Minibinder designs against an archaeal NusA-like factor

The target was the NusA-like transcription termination signal-binding factor from a Candidatus Woesearchaeota archaeon.

Target sequence: MVIKLNADTIFQMRLFRDITYVSCTDCFQVNNTLIFVTKKGDVGKAIGPQGRNIKTLRDKTNKNIKILEQSADCCSLIKNYLFPIKPKNCELVDQDGRQTAQIEFNSSRERRYLLDNQQRGLKELKEIVARYYSAVKDIRIL

Starting binder sequence: GEDDEEYEDLPPGGISISAAKDSLTITVKGNSKTFSLKNKLDILFKQIRKFVKDPSITVSQDDDGDIVIKSDIDN

The predicted pose of the binder on its target:
């Protein structure tokens, strides 16, 4: 697990609390997506009614905003990332201490969420997973 | 759980961070300390490094001056 702190990250965490009235437990950026992680049960409060807090955060940062609920395991984190898409299956496969997360979608249309734009979503998800789960070396879409 | 479970600060890697207006709280495996954000980042780095005594956790600064906290423990 790797956490980076700098003036921007600290400012963004403060901004998040000022807008949502929820403290985030982590904040980081992947490309143009600013990711805030909240404790279990706080994600709905952070999003706000009709997504109002996300809209305000997007307006103030000029970045895409993703709010993720903190998870006890890798597949739960992946499912939180994919919301509102619900994958058919997510499981870890272990080979010699190297874990691969395998995601099965219900349709080819849903797979495009991760695979479109030269796999931008998949690359983003890989960075998020790598931040929290060092044993997970790869993510495959079945 | 949200119900009545007494369970669980199980952040991945055993590390979590919470920011307030002028302070930053870092929790490592249930032990928390709050740090002032009024000081320079270099001072914050030294304070965090002094607080974190766990040999499985590395606190460093990268080439940009960012504070990097690494844990080899997944949660």
């Amino acid at each position: 697990m790797v956490i980076k702190l700098n003036a921007d990250t600290i400012f963004q965490m403060r901004l998040f609390r000022d807008i949502t009235y929820v403290s985030c437990t982590d904040c980081f950026q992947v490309n143009n997506t600013l990711i805030f992680v909240t404790k279990k049960g706080d994600v709905g409060k952070a999003i706000g009614p009709q997504g109002r807090n996300i809209k305000t955060l997007r307006d103030k940062t000029n970045k895409n905003i993703k709010i993720l609920e903190q998870s006890a395991d890798c597949c739960s984190l992946i499912k939180n990332y994919l919301f509102p898409i619900k994958p058919k299956n997510c499981e870890l496969v272990d080979q010699d201490g190297r874990q691969t997360a395998q995601i099965e979608f219900n349709s080819s249309r849903e797979r495009r969420y991760l695979l479109d734009n030269q796999q931008r979503g998949l690359k983003e998800l890989k960075e998020i997973v790598a931040r929290y789960y060092s044993a997970v070396k790869d993510i495959r879409i079945l | 759980g949200e119900d009545d479970e007494e369970y669980e600060d199980l952040p991945p890697g055993g590390i979590s961070i919470s920011a307030a207006k002028d302070s930053l709280t870092i929790t490592v495996k249930g032990n928390s300390k709050t740090f002032s954000l009024k000081n320079k980042l270099d001072i914050l780095f030294k304070q965090i490094r002094k607080f974190v005594k766990d040999p499985s956790i590395t606190v460093s600064q990268d080439d940009d001056g960012d504070i990097v906290i690494k844990s080899d423990i997944d949660n």

All structures and binding effects described here were computed, not measured.

Design 1. The short version for S16Q/D66L: worse predicted binding than the start. The swaps lengthened a polar side chain on the binder's first strand and replaced an acid with a hydrophobe on its fifth. Neither the start nor the variant could be placed reliably on the target, so contacts offered no explanation.

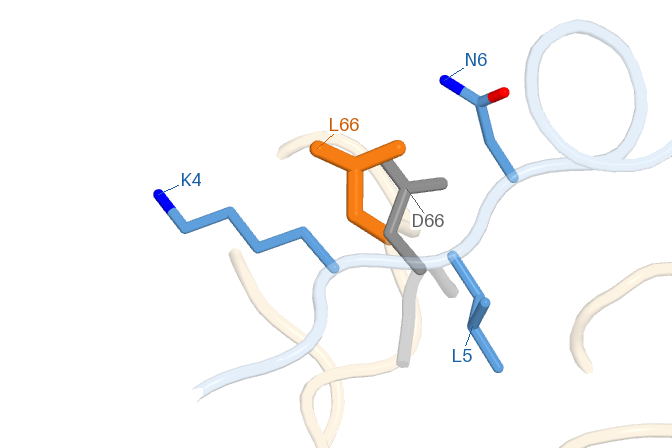
D66L near target Lys4, Leu5 and Asn6, with the old side chain gray, the new one orange and target residues blue. Each close-up shows one of several predicted models, with close polar atoms joined by dashes; the text goes by what most predictions agree on, which may be fewer bonds.

Design 2. Versus the best design so far, still the start, the A19Q/I69A variant was predicted to be the weaker binder. A methyl group on the first strand became a longer amide side chain, while the fifth strand lost a branched hydrophobe. Alanine generally suits strands less than isoleucine does, but without a trustworthy pose the cause stayed open.

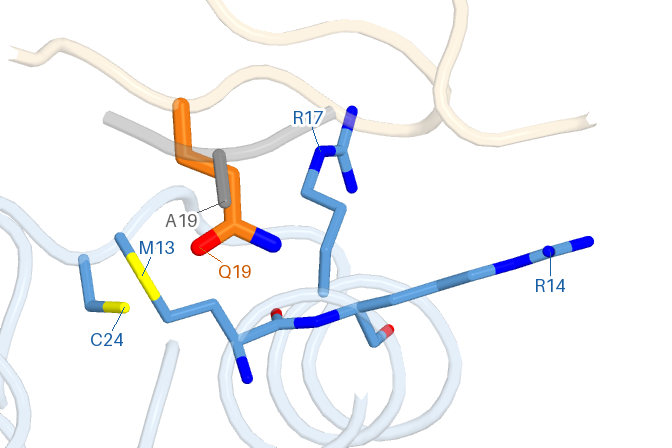
A19Q with target Met13, Arg14, Arg17 and Cys24.

Design 3. P12L/D22A, applied to the starting binder, yielded looser predicted binding. One binder loop traded a rigid proline for leucine, and another lost a negative charge. The modelled complex was again too uncertain to interpret, and the pair was dropped.

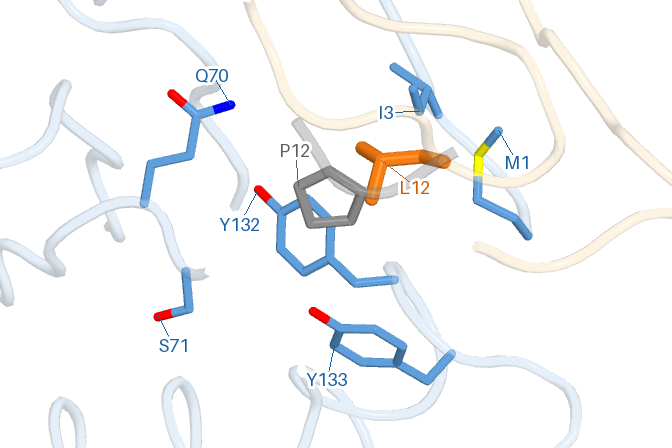
P12L among target residues including Gln70, Tyr132 and Tyr133.

Design 4. In short, P12S/I17R was expected to bind worse than the start. Serine made a binder loop more flexible, and arginine put a long, charged side chain in place of a first-strand hydrophobe. No dependable pose emerged, and the start remained the best design so far.

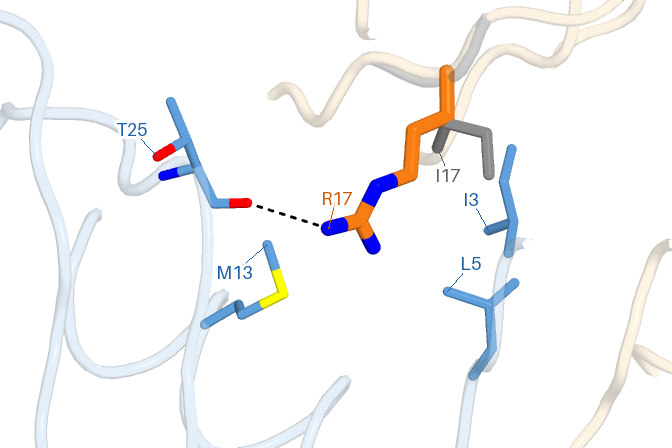
I17R with target Ile3, Leu5, Met13 and Thr25, the old binder superimposed on the new pose.

Design 5. Against the start, the I17V/F51W variant was predicted to be the stronger binder, and it took up a well-defined pose. On the binder's first strand, Val17 nestled against target Ile3, Leu5 and Met13, while its backbone hydrogen-bonded to that of target Thr25. Binder Trp51, in the helix, made no consistent contact with the target. A compact, strand-favoring valine plausibly suited this nonpolar patch, although the tryptophan may have helped through the binder's own fold. Both swaps were carried forward.

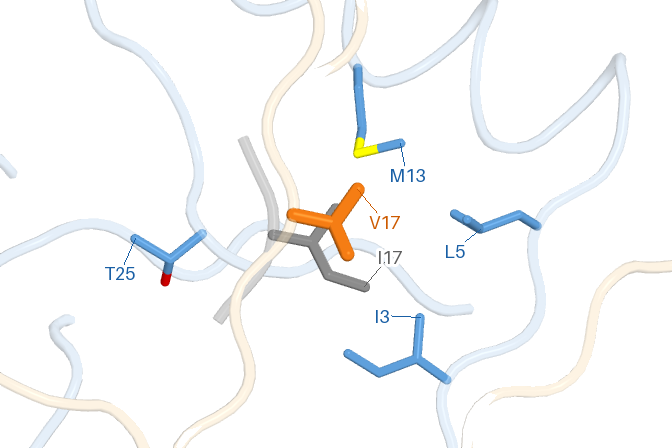
I17V with target Ile3, Leu5, Met13 and Thr25.

Design 6. A20S/K70R yielded a binder computed to be about equivalent to the best design so far. Binder Ala20, on the first strand, had made a backbone hydrogen bond to target Arg14, whereas serine rested against target Arg17. On the fifth strand, binder Arg70 lay against target Val2 as lysine had, suggesting that either long side chain could cover it. Neither swap was kept.

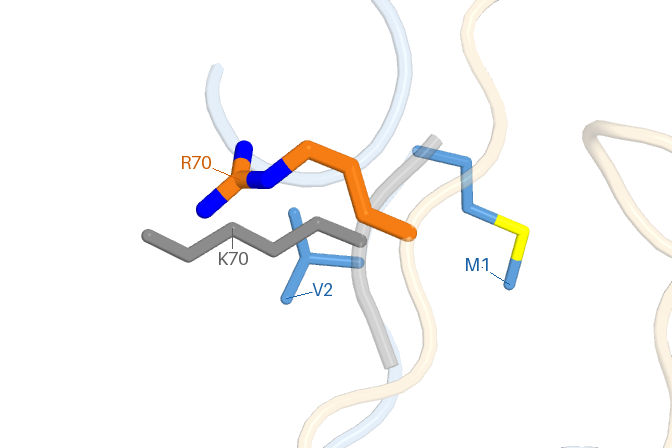
K70R beside target Met1 and Val2.

Design 7. The short version for V17Q/D62Q: worse predicted binding. Binder Val17 had occupied the patch formed by target Ile3, Leu5 and Met13, and binder Asp62, on the fourth strand, had formed a salt bridge with target Lys4. The variant had no reliable pose. A polar amide in a greasy site and the loss of a charge pair were both plausible causes.

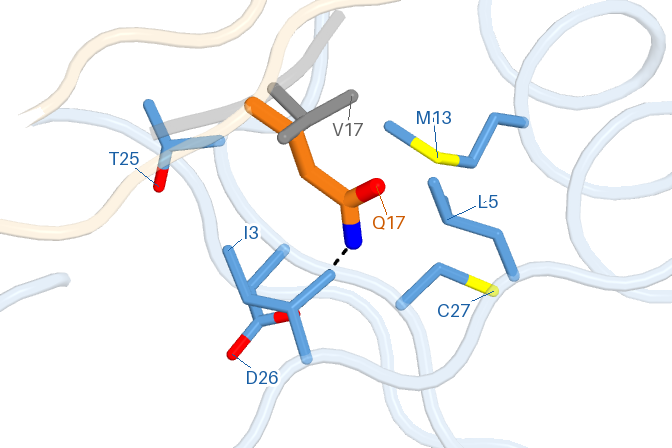
V17Q among target residues including Ile3, Leu5, Met13 and Thr25.

Design 8. Versus the best design so far, the L10A/A19L variant was modelled as the weaker binder, and its placement became uncertain. Binder Leu10, in a loop, had held no persistent contact, while binder Ala19 had sat against target Met13. Leucine may have been too bulky so near the target helix, as glutamine may have been in design 2, though neither was tested alone.

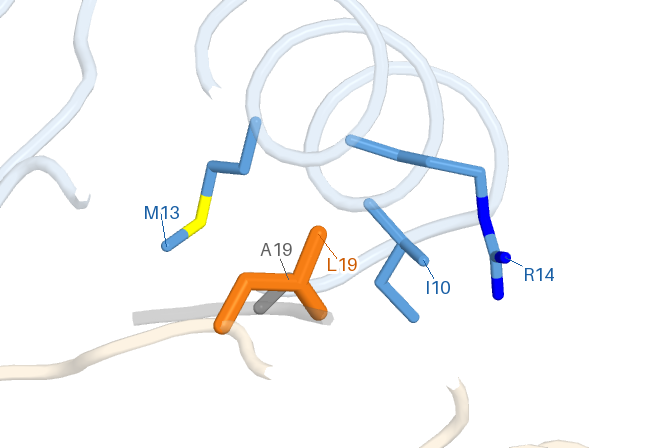
A19L facing target Ile10, Met13 and Arg14.

Design 9. D3E/D74N, applied to the binder's terminal loops, left predicted binding about the same. Neither acid at binder position 3 engaged the target steadily. Binder Asn74 kept a hydrogen bond to target Ser134 but lost the packing against it, suggesting that the bond needed no charge. Elsewhere, binder Asp9 gained a backbone hydrogen bond to target Gln70, and binder Asp66 came against target Lys4. The swaps were not adopted.

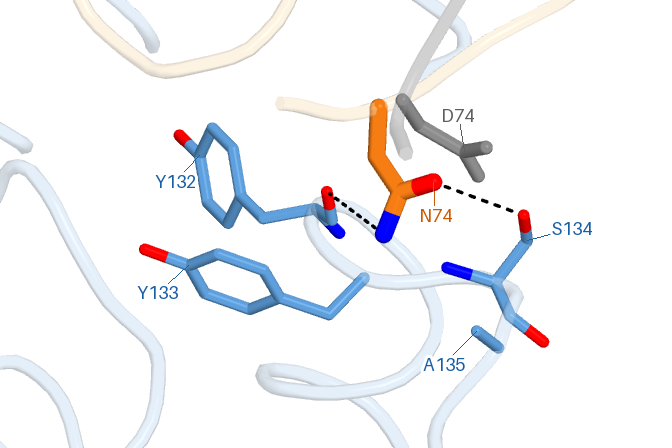
D74N with target Tyr132, Tyr133, Ser134 and Ala135.

Design 10. In brief, D9H/I48E gave much worse predicted binding. Binder Asp9, in a loop, had only grazed target Gln70, and binder Ile48, in the helix, had only grazed target Leu5. Such light contacts did not explain the size of the drop or the loss of a credible pose. One possibility is that a charge at position 48 disturbed the binder's hydrophobic packing.

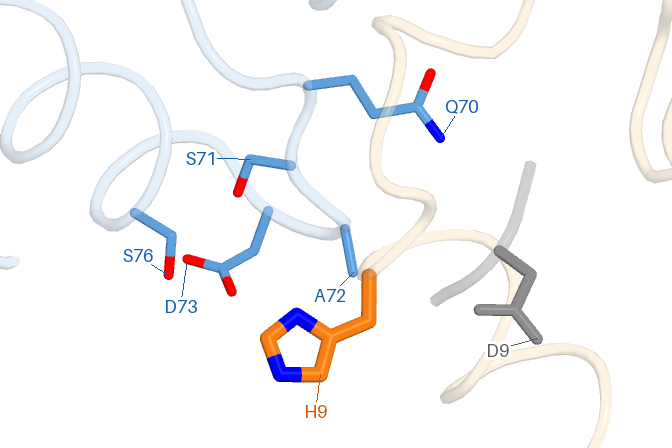
D9H near target Gln70, Ser71 and Asp73, the variant superimposed on the earlier design's pose.

Design 11. Compared with the best design so far, the P12L/S16G variant was predicted to be a much stronger binder. The binder's loop residue Pro12 had leaned on target Tyr132 and Tyr133; leucine kept Tyr132, gave up Tyr133 and reached target Gln70 and Leu77. Binder Ser16 had packed against target Thr25, which glycine hardly reached. Binder Leu10 gained a backbone hydrogen bond to target Gln70, and binder Ile67 gained packing against target Leu5 as binder Val17 lost it. Leucine's reach and a freer backbone may have let the loop settle better. However, P12L had also been part of the losing design 3, so its value possibly depended on context. Both swaps were carried forward.

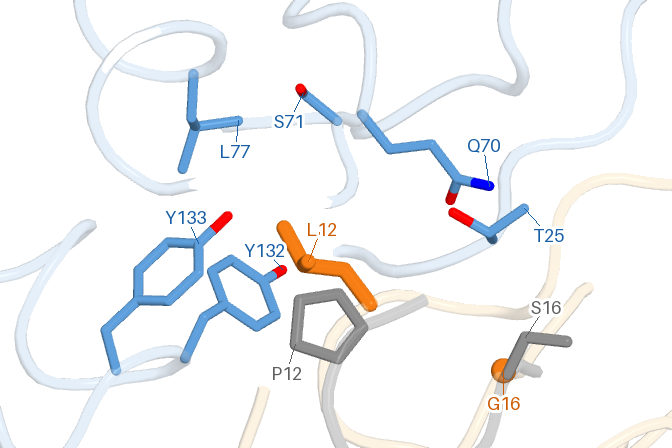
P12L/S16G with target residues including Thr25, Gln70, Leu77 and Tyr132.

Design 12. D66N/D74S, applied to this binder, yielded far looser predicted binding. On the fifth strand, binder Asn66 preserved the aspartate's hydrogen bond and packing with target Asn6. Binder Asp74 had hydrogen-bonded to target Ser134, including its backbone, but the shorter serine found no lasting partner. Binder Leu10 also lost its bond to target Gln70, and binder Leu12 came away from target Gln70 and Leu77. The local changes pointed toward position 74, though the lost charge at 66 could also have mattered.

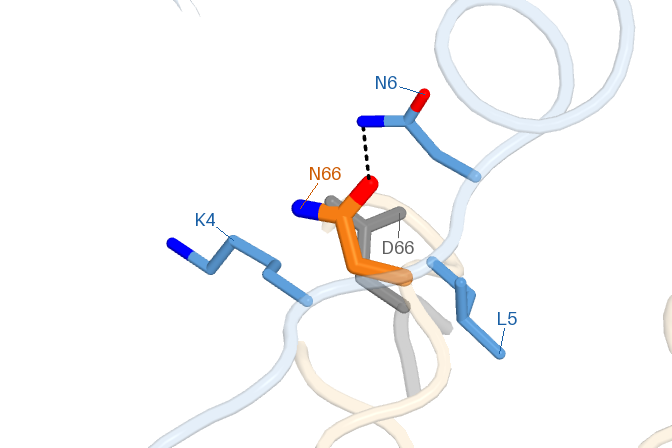
D66N beside target Lys4, Leu5 and Asn6.

Design 13. The short version for E8K/S71P: much worse predicted binding, with no dependable pose. Binder Ser71, on the fifth strand, had paired backbone to backbone with target Met1. Proline lacks an amide hydrogen and distorts strands, so it probably disrupted that pairing. The other swap reversed the charge of binder Glu8, a loop residue that had brushed target Lys39, and may have added repulsion.

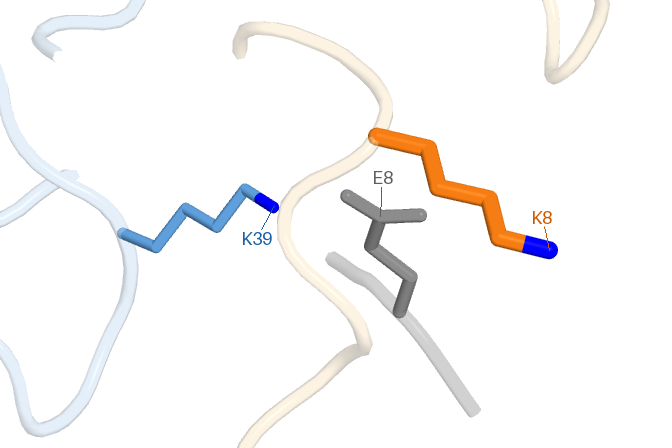
E8K near target Lys39, the variant overlaid on the earlier design's pose.

Design 14. Versus the best design so far, the D9L/I15F variant was computed to be far weaker and could not be placed with confidence. Binder Ile15, on the first strand, had rested on target Ile3, where a rigid aromatic ring may not have fitted. Binder Asp9 had skimmed target Lys39 and Gln70, polar surroundings that would offer leucine little.

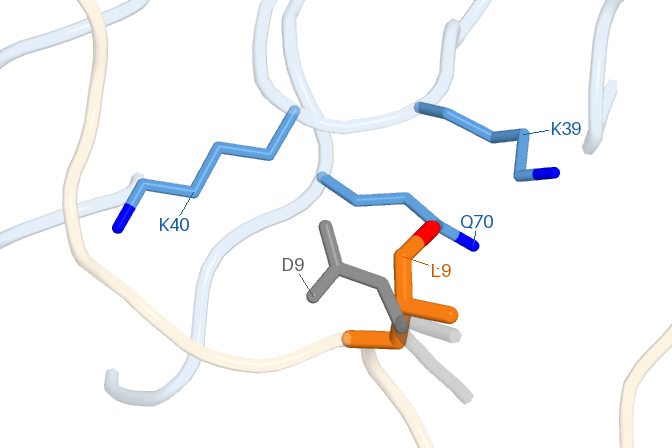
D9L with target Lys39, Lys40 and Gln70.

Design 15. I26F/L37Y yielded a looser binder in the predictions. On the second strand, binder Ile26 had lightly touched target Leu5, and phenylalanine made no stable contact. Binder Tyr37, in a loop, met target Ile10 as leucine had. Binder Val17, Ala19 and Leu24 gained packing against target Leu5, Arg14 and Ile10, respectively, while binder Ile67 lost its packing against target Leu5. The larger rings seemed to rearrange the interface without improving its fit.

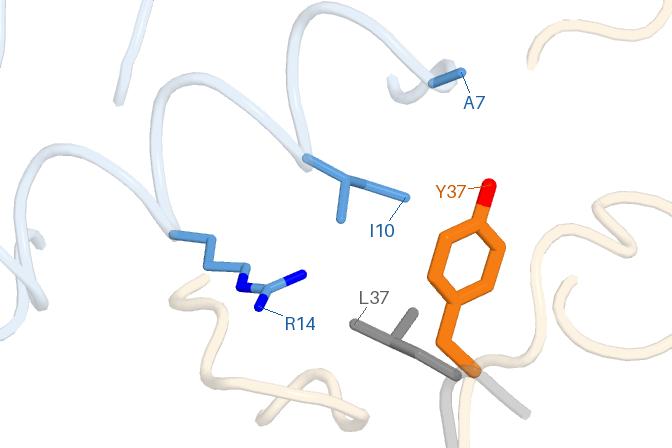
L37Y facing target Ala7, Ile10 and Arg14.

Design 16. In short, I15M/D74Y was expected to bind much worse, and its pose was unresolved. A flexible methionine replaced the isoleucine that had contacted target Ile3, and a bulky tyrosine replaced the aspartate that had hydrogen-bonded to target Ser134. Either could have been responsible, although designs 9 and 12 also fitted a preference for aspartate or asparagine at binder position 74.

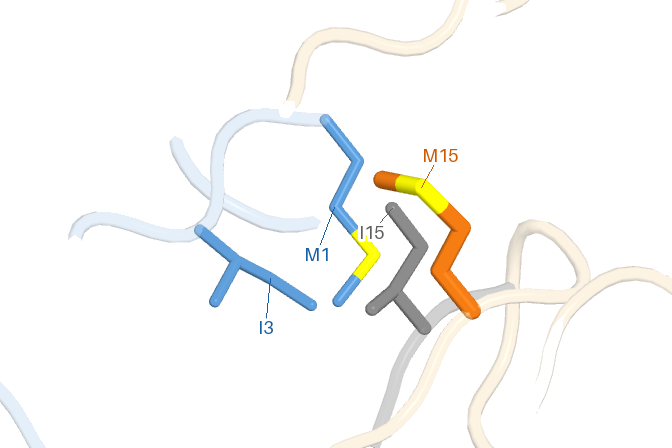
I15M beside target Met1 and Ile3.

Design 17. Against the best design so far, the I15L/S56L variant was predicted to be the stronger binder. Binder Leu15 kept the isoleucine's contact with target Ile3 and extended to target Met1, while binder Leu24 gained packing against target Leu5. Binder position 56, in a loop, had no regular target contact before or after. Leucine's shape may have suited position 15 better than isoleucine, phenylalanine or methionine, but an indirect effect of S56L could not be excluded. Both swaps were carried forward.

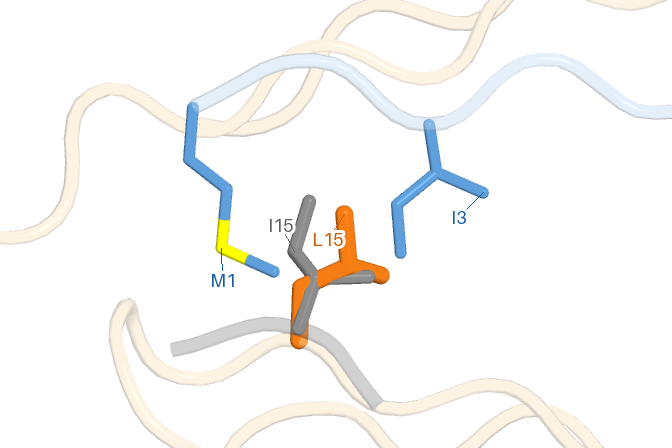
I15L beside target Met1 and Ile3.

Design 18. K21Y/L37Y, applied to this binder, yielded far looser predicted binding. The binder's loop residue Lys21 had made a backbone hydrogen bond to target Arg14, which Tyr21 scarcely touched. Binder Tyr37 took up such a bond and lay against target Ile10 and Arg14. Binder Asp9, Leu24 and Leu41 gained contacts with target Lys40, Ile10 and Asn6, respectively. However, binder Leu12 left target Gln70 and Leu77, and binder Ile67 stopped packing against target Leu5. Those losses may have outweighed the gains.

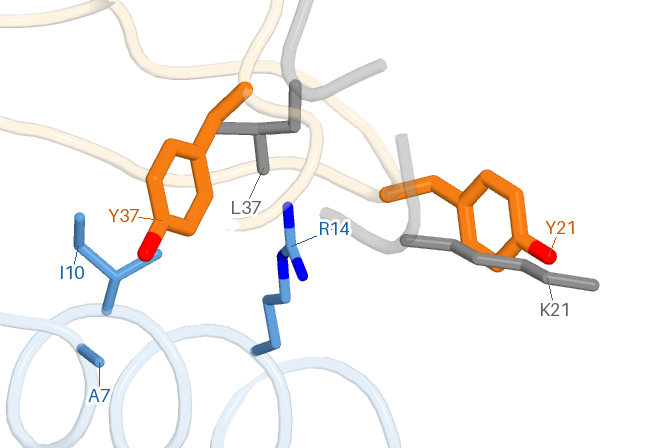
K21Y/L37Y with target Ala7, Ile10 and Arg14.

The best overall was design 17, which carried P12L/I15L/S16G/I17V/F51W/S56L. It had a confidently modelled interface and was predicted to bind far better than the start.

Final binder sequence: GEDDEEYEDLPLGGLGVSAAKDSLTITVKGNSKTFSLKNKLDILFKQIRKWVKDPLITVSQDDDGDIVIKSDIDN

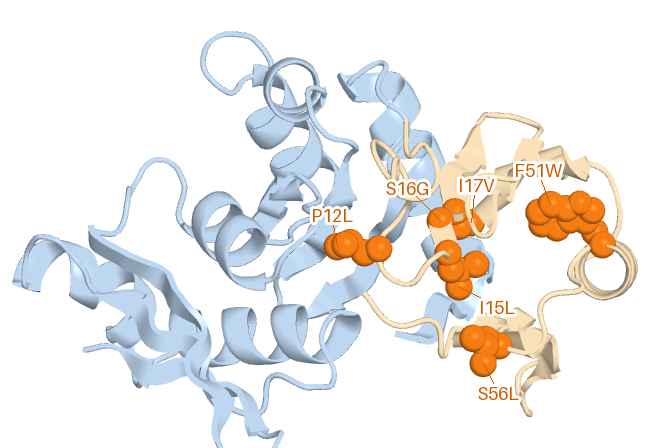
The final complex, with the target pale blue, the binder pale orange and side chains that differ from the start as orange spheres.

The predictions favored a binder that paired with the target's N-terminal strand. Binder Ile67, Ile69 and Ser71 made backbone hydrogen bonds with target Leu5, Ile3 and Met1, respectively, so that stretch called for strand-compatible residues. Alongside it, binder Val68 and Lys70 covered target Lys4 and Val2, the acidic binder Asp62 paired with target Lys4, and binder Asp66 hydrogen-bonded to target Asn6.

They also favored small or medium aliphatic side chains on the binder: Leu15 against target Met1 and Ile3, Val17 against target Ile3 and Met13, Ala19 against target Met13, Leu24 against target Leu5, and Leu37 against target Ile10. Binder Leu12 spanned target Gln70, Leu77 and Tyr132, while the backbones of binder Leu10, Val17 and Lys21 held target Gln70, Thr25 and Arg14. Aspartate or asparagine seemed preferable at binder position 74, although in the final model it was binder Asn75 that engaged the target, at Tyr132 and Tyr133.

Because swaps always came in pairs, each preference remains an inference. With that caution, the predictions argued against proline in the binder's pairing strand, long polar or charged residues at 17, bulk at 19, a charge at 48, removal of the acids at 9, 62 and 66, and aromatic rings at 15, 21, 26, 37 and 74. New contacts did not improve predicted binding when binder Leu12 or Ile67 lost packing in exchange.